# Mutating a nanobody against UPF0102 protein HKL90_10970

Our target was the bacterial UPF0102 protein HKL90_10970.

Target sequence: MRRASPHLRAGRGTPEGGRVSERAETGRRAEDLAAAFLAAKGFEIVERNFRAKAGEIDVVARDGDEMVFVEVRARSGRGYGGAAASVDAGKRRRVIRAARVWLAARGWEGPCRFDVVAFDAGRLEHIPAAFTADA

Starting nanobody, numbered sequentially along the chain: EVQLVESGGGLVQAGGSLGLSCSASGLTFSDYNMGWYRQAPGKQREFVARITKNGKIRYADTVKGRFTISRDNAKNTVYLQMNSLKPEDTAVYYCSSTLLLGARYWGQGTLVTVSS

All the structures and binding outcomes here were predicted by computation, not measured.

## CDR3 and CDR2 beside the target's acidic loops

The first mutant changed Gly102 to Ala in the nanobody's CDR3, and predicted affinity was essentially unchanged. Glycine had only grazed the target's Thr132 and Asp134, while alanine rested against Asp134. There seemed to be room for a methyl group but little reward for it, so the starting design remained the parent sequence, the best so far and the basis for the next mutant.

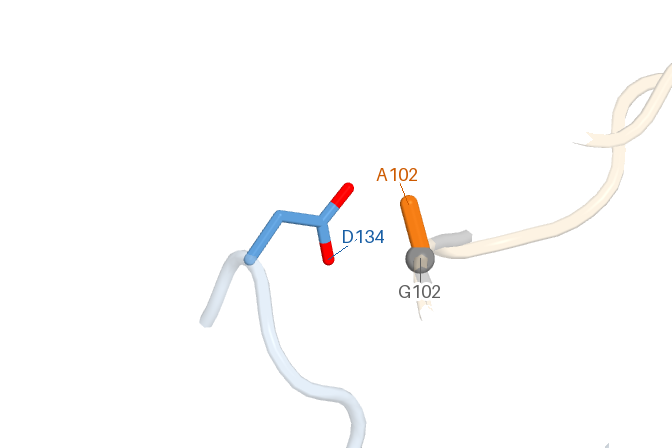
Gly102 to Ala beside target Asp134, with the old side chain in gray, the new one in orange and the target in blue. Dashes in these pictures mark polar contacts in a single prediction; the text goes by what most predictions agree on, which may be fewer bonds.

Next came Asn54 to Arg in CDR2, which was predicted to be tolerated, with no gain. Neither side chain made a lasting contact with the target, which probably explains why the added length and positive charge mattered so little. The mutation was not kept.

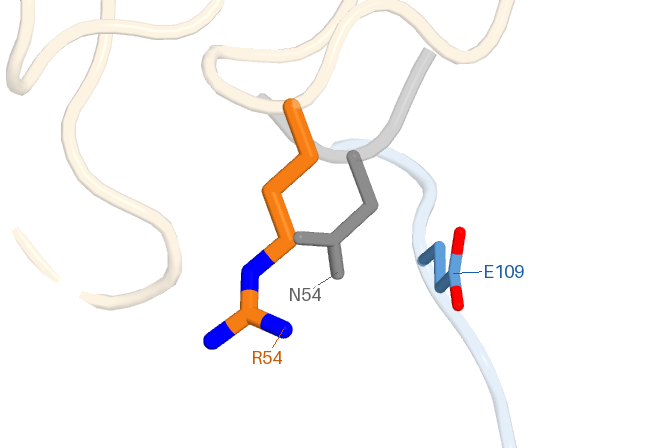
Asn54 to Arg, shown with target Glu109.

## The hydrophobic pocket and the target's Pro111

With Leu101 to Thr in CDR3, predicted binding was weaker. The leucine had sat in a largely hydrophobic pocket of the target, between Ala99, Arg100 and Leu103 on a helix and Phe69, Cys112 and Phe114 on strands. Its backbone also hydrogen-bonded to that of target Ala133. The mutant could not be placed reliably, but we can infer that a short, polar side chain was a poor filling for this space.

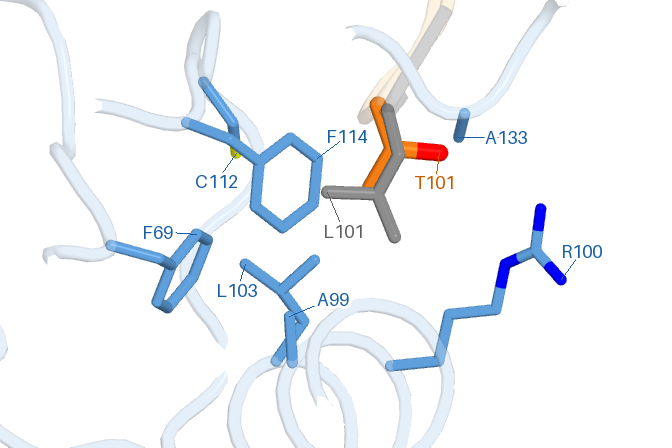
Leu101 to Thr among target Phe69, Ala99, Arg100, Leu103, Cys112 and Phe114.

Changing Arg104 to Lys, further along CDR3, lowered predicted affinity. Arginine had lain against the target's Pro111, whereas the lysine mutant had no well-defined position on the target. Both residues are positive, so charge alone was apparently insufficient. Arginine's longer reach or flat guanidinium group may have mattered.

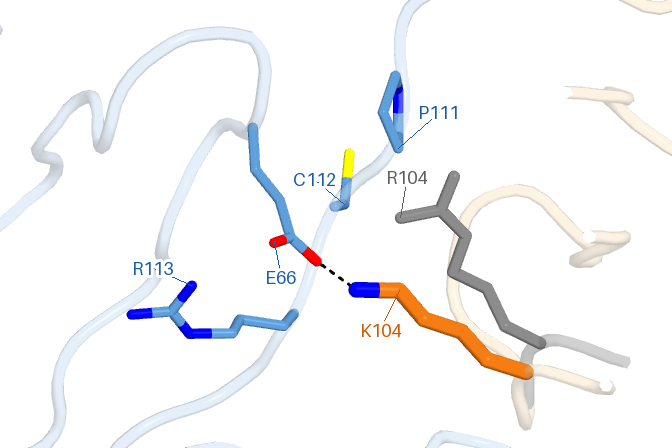
Arg104 to Lys near target Glu66, Pro111, Cys112 and Arg113.

Back at the pocket, Leu101 to Val was predicted to destabilize the complex. No dependable arrangement replaced leucine's contacts with the target's helix and strands. Valine is nonpolar, so threonine's hydroxyl was unlikely to be the whole story: both are short and branch next to the backbone, and probably neither reached far enough in.

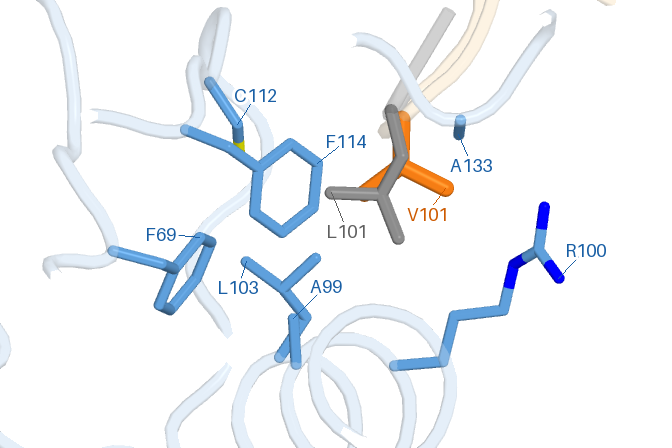
Leu101 to Val with target Phe69, Leu103, Cys112, Phe114 and their neighbors.

When Leu101 to Val was paired with Arg104 to Met, predicted binding was far weaker. The residues that had filled the pocket and covered target Pro111 were both replaced, and the modelled complex was uncertain. The drop exceeded that for valine alone, suggesting that methionine, long but uncharged, could not stand in for arginine. The parent sequence was still the starting design.

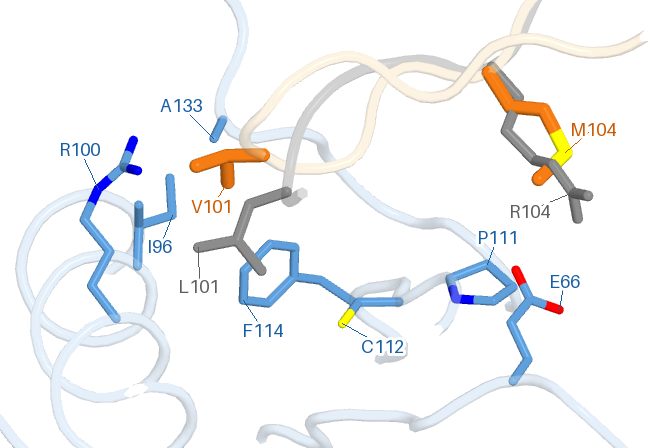
Leu101 to Val and Arg104 to Met, overlaid on the parent's pose, with target Glu66, Arg100, Pro111 and Phe114.

## The loops at target Asp65 and Glu109, and the neighboring pocket

The next mutant combined Arg50 to Asn in CDR2 with Leu100 to Asn and Gly102 to Asn in CDR3, and predicted affinity stayed about level. Arg50 had formed a salt bridge with target Asp65 and leaned on Gly110, while its replacement met target Pro111. Position 100 traded contact with target Leu103 for a glancing one with Cys112, and Asn102 settled against target Asp134.

Meanwhile, the nanobody's Asn33 and Asn54 gained hydrogen bonds to target Glu109, and its Thr52 came into contact with that same residue. These gains may have offset the losses, but the mutant was not carried forward.

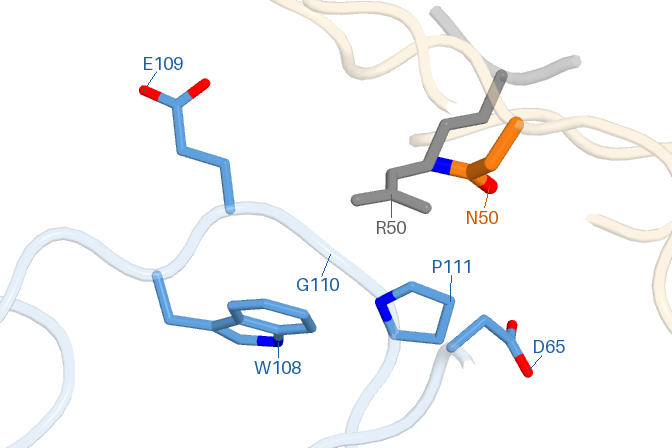
Arg50 to Asn in the triple mutant, with target Asp65, Glu109, Gly110 and Pro111.

Leu101 to Ile, Gly102 to Glu and Ala103 to Gly together decreased predicted affinity. The parent's pocket contacts and the hydrogen bond from its Ala103 backbone to target Asp134 gave way to an uncertain placement. Isoleucine branches differently from leucine, glutamate could repel Asp134, and glycine could loosen the loop. We cannot tell which was responsible.

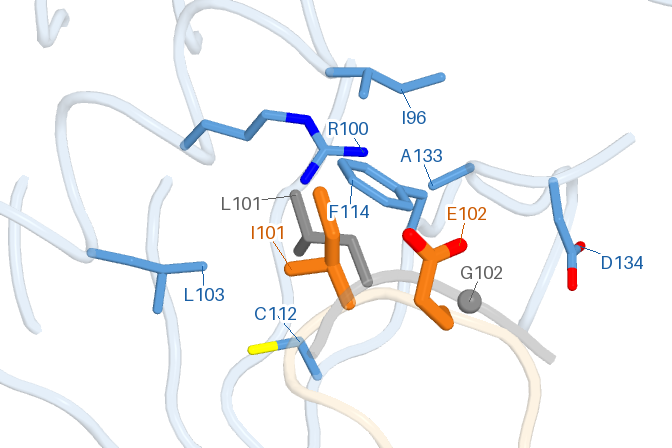
Leu101 to Ile and Gly102 to Glu, with target Ile96, Leu103, Phe114 and Asp134.

Arg50 to Asn on its own was predicted to be damaging. It removed the charge that had paired with target Asp65, and no convincing bound structure emerged. Recall that this mutation had been tolerated alongside asparagines at 100 and 102. Its cost evidently depended on the rest of the nanobody.

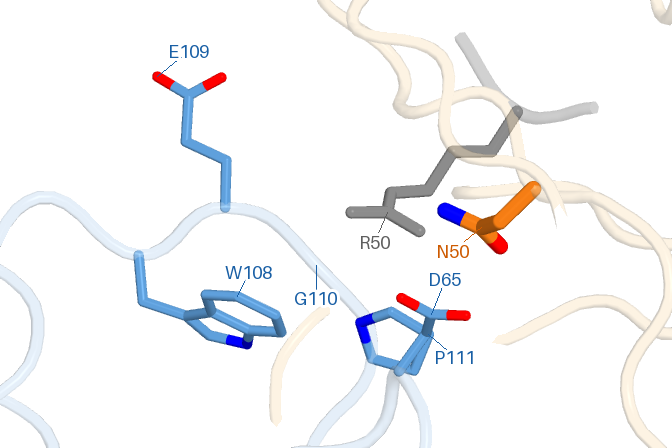
Arg50 to Asn alone, with target Asp65, Trp108, Glu109, Gly110 and Pro111.

For Asn54 to Asp combined with Leu101 to Phe, predicted affinity was lower. Asn54 had lacked a steady partner and Leu101 had occupied the pocket, but the mutant's contacts were too uncertain to read. A new negative charge might have repelled target Glu109, or the ring might have fitted poorly in this version of CDR3. The pair could not separate those possibilities.

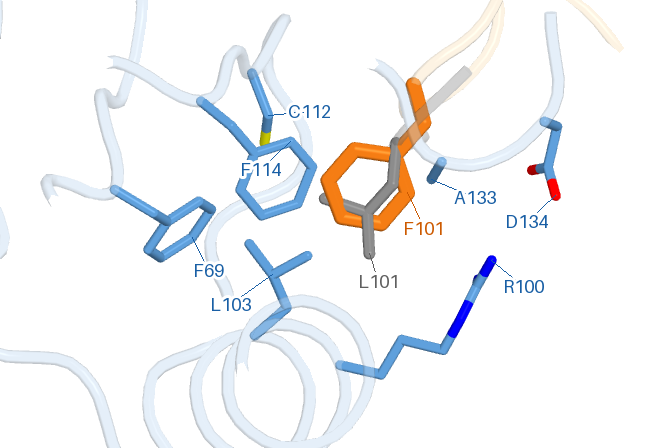
Leu101 to Phe in the double mutant, with target Phe69, Arg100, Leu103 and Phe114.

Then came Leu100 to Phe, Leu101 to Ile and Arg104 to Tyr, which were predicted to destabilize the complex severely. The original residues had contacted target Leu103, the pocket and Pro111, respectively, and the mutant found no clear resting place. More aromatic surface apparently did not make up for disturbing those contacts, although no single mutation could be blamed. The parent sequence stayed as it was.

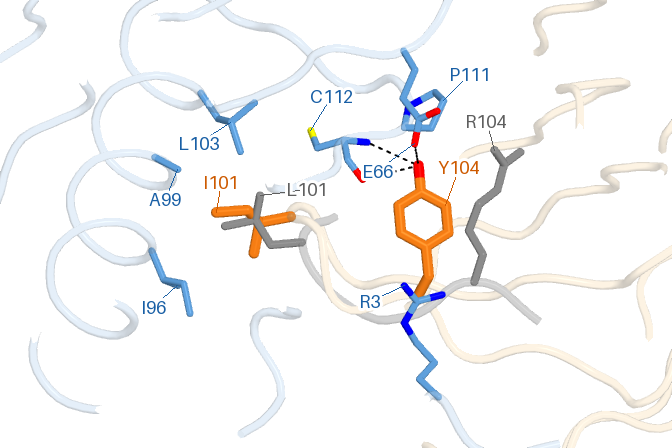
Leu101 to Ile and Arg104 to Tyr, with target Glu66, Ile96, Leu103 and Pro111.

## The acidic side chains of target Asp134, Asp65 and Glu66

With Leu99 to Arg, Gly102 to Ala and Ala103 to Thr, predicted affinity increased. All three CDR3 positions now met the target's Asp134. Leu99 had made no consistent contact, whereas arginine just reached the aspartate. Ala102 rested against it, and Thr103 kept the backbone hydrogen bond while adding another.

A hydroxyl and a nearby positive charge are plausible partners for a carboxylate. Since Ala102 alone had changed little, the gain probably involved the other mutations or the combination. This mutant became the parent sequence.

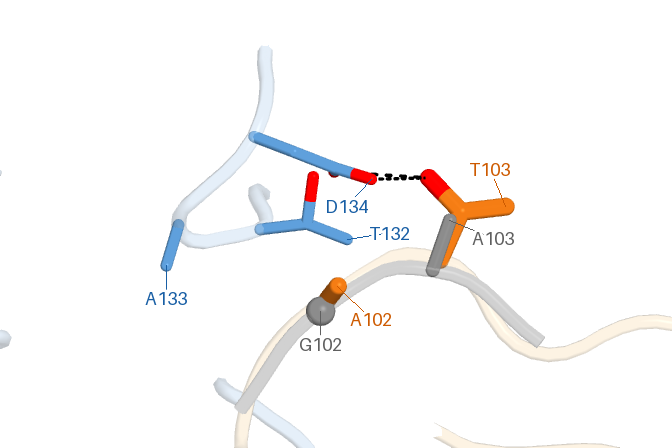
Ala103 to Thr and Gly102 to Ala beside target Thr132, Ala133 and Asp134.

On that background, Arg50 to Asn, Arg99 to Gln and Arg104 to Gln made predicted binding much weaker. In the new parent, Arg50 formed a salt bridge with target Asp65, Arg104 formed one with target Glu66, and Arg99 lay near target Asp134. With neutral amides in their place, the nanobody could not be positioned with confidence. Lost charge complementarity was a likely cause, and the arginines stayed.

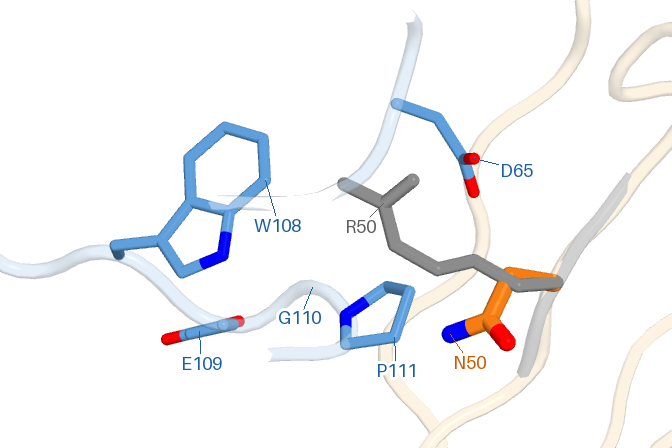
Arg50 to Asn, overlaid on the parent's pose, with target Asp65, Glu109, Gly110 and Pro111.

## The pocket and its rim

Leu101 to Phe, now as a single mutation, was predicted to stabilize the complex. The ring kept leucine's contacts with target Ala99, Arg100, Leu103, Cys112 and Phe114 and reached Ile96 in place of Phe69, while the backbone bond to Ala133 survived. A fuller pocket seemed to outweigh lost contacts with target Gly110 and Asp134, as well as a close approach of like charges between nanobody Arg58 and target Arg62.

Phe101 joined the parent sequence. Its poorer showing earlier could have reflected either the accompanying Asp54 or the older CDR3.

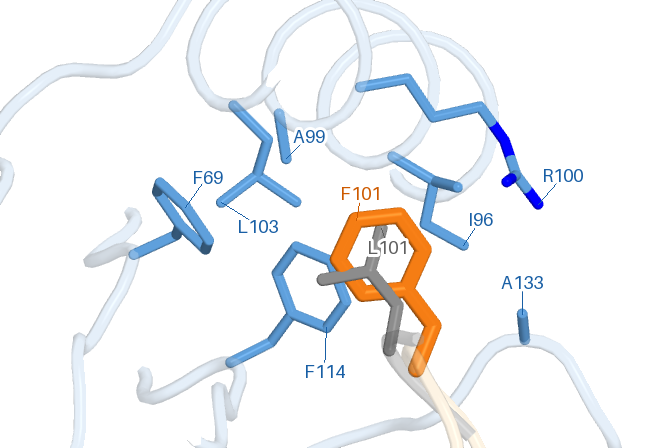
Leu101 to Phe among target Phe69, Ile96, Ala99, Arg100, Leu103 and Phe114.

Going from Phe101 to Trp decreased predicted affinity sharply. Tryptophan still occupied the pocket and touched target Phe69, but it lost Ile96, Ala99 and the backbone hydrogen bond to Ala133. Farther away, the nanobody's framework Tyr37 let go of target Asp65, although its Arg58 gained a salt bridge there. The bulkier indole appeared to have shifted the whole interface, and phenylalanine was retained.

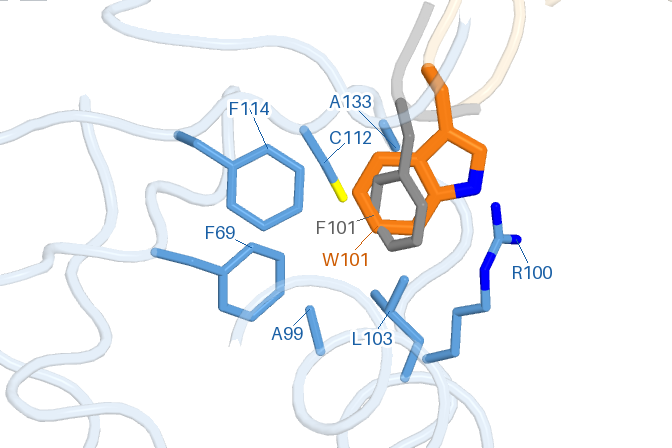
Phe101 to Trp with target Phe69, Ala99, Leu103, Phe114 and Ala133.

Thr98 to Asp together with Thr103 to Ala was predicted to be advantageous. Asp98 sat against target Pro111, which threonine had only brushed. Position 103, back to its original alanine, gave up its hydrogen bonds to target Asp134, while the nanobody's Arg99 formed a salt bridge with that aspartate.

Elsewhere, nanobody Arg50 exchanged its salt bridge with target Asp65 for a hydrogen bond to the Glu109 backbone and contact with Gly110, and nanobody Arg58 no longer crowded target Arg62. The benefit may have come from this rearrangement of charges, though neither mutation was tested alone. Both were kept.

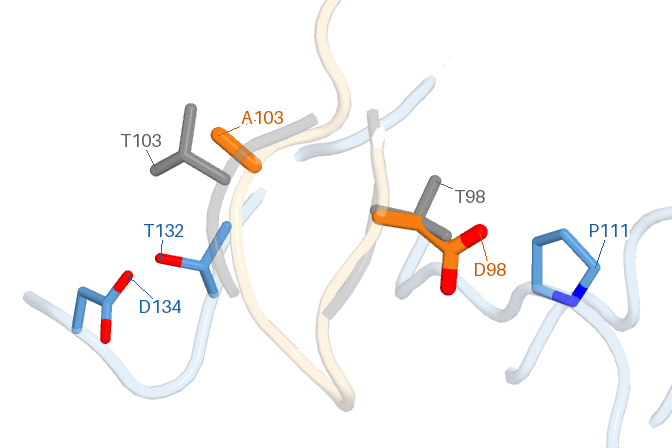
Thr103 to Ala and Thr98 to Asp, with target Pro111, Thr132 and Asp134.

## The interface as a whole

That mutant was the best design overall, differing from the start by Thr98 to Asp, Leu99 to Arg, Leu101 to Phe and Gly102 to Ala. Its predicted binding was far stronger than the starting nanobody's, with moderate confidence in the modelled interface.

Final sequence: EVQLVESGGGLVQAGGSLGLSCSASGLTFSDYNMGWYRQAPGKQREFVARITKNGKIRYADTVKGRFTISRDNAKNTVYLQMNSLKPEDTAVYYCSSDRLFAARYWGQGTLVTVSS

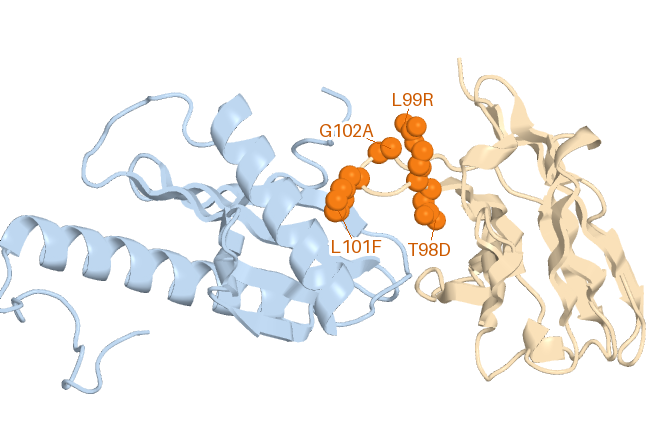
The final complex, with the target in pale blue, the nanobody in pale orange and side chains that differ from the start as orange spheres.

So what did this target want from a binder? The predictions favored a sizeable hydrophobic side chain at nanobody position 101, seated between the target's helix and strands, with its backbone bonded to target Ala133. Leucine served, and phenylalanine did better in the revised CDR3. Threonine and valine appeared too short and tryptophan too large, while isoleucine was seen only in combinations that fared poorly.

Around that anchor, the predictions favored positive side chains facing the target's acids: Arg99 at Asp134, Lys56 at Glu109, and Arg104 at Asp65 and Glu66. The nanobody's Arg50, Asp98 and Arg104 surrounded target Pro111, and its aromatic framework residues Tyr37 and Phe47 met target Asp65. Position 102 accepted glycine or alanine. The changes to avoid, on these predictions, were a poorly sized residue at 101, replacing Arg104 even with lysine, and removing Arg50 without compensating contacts.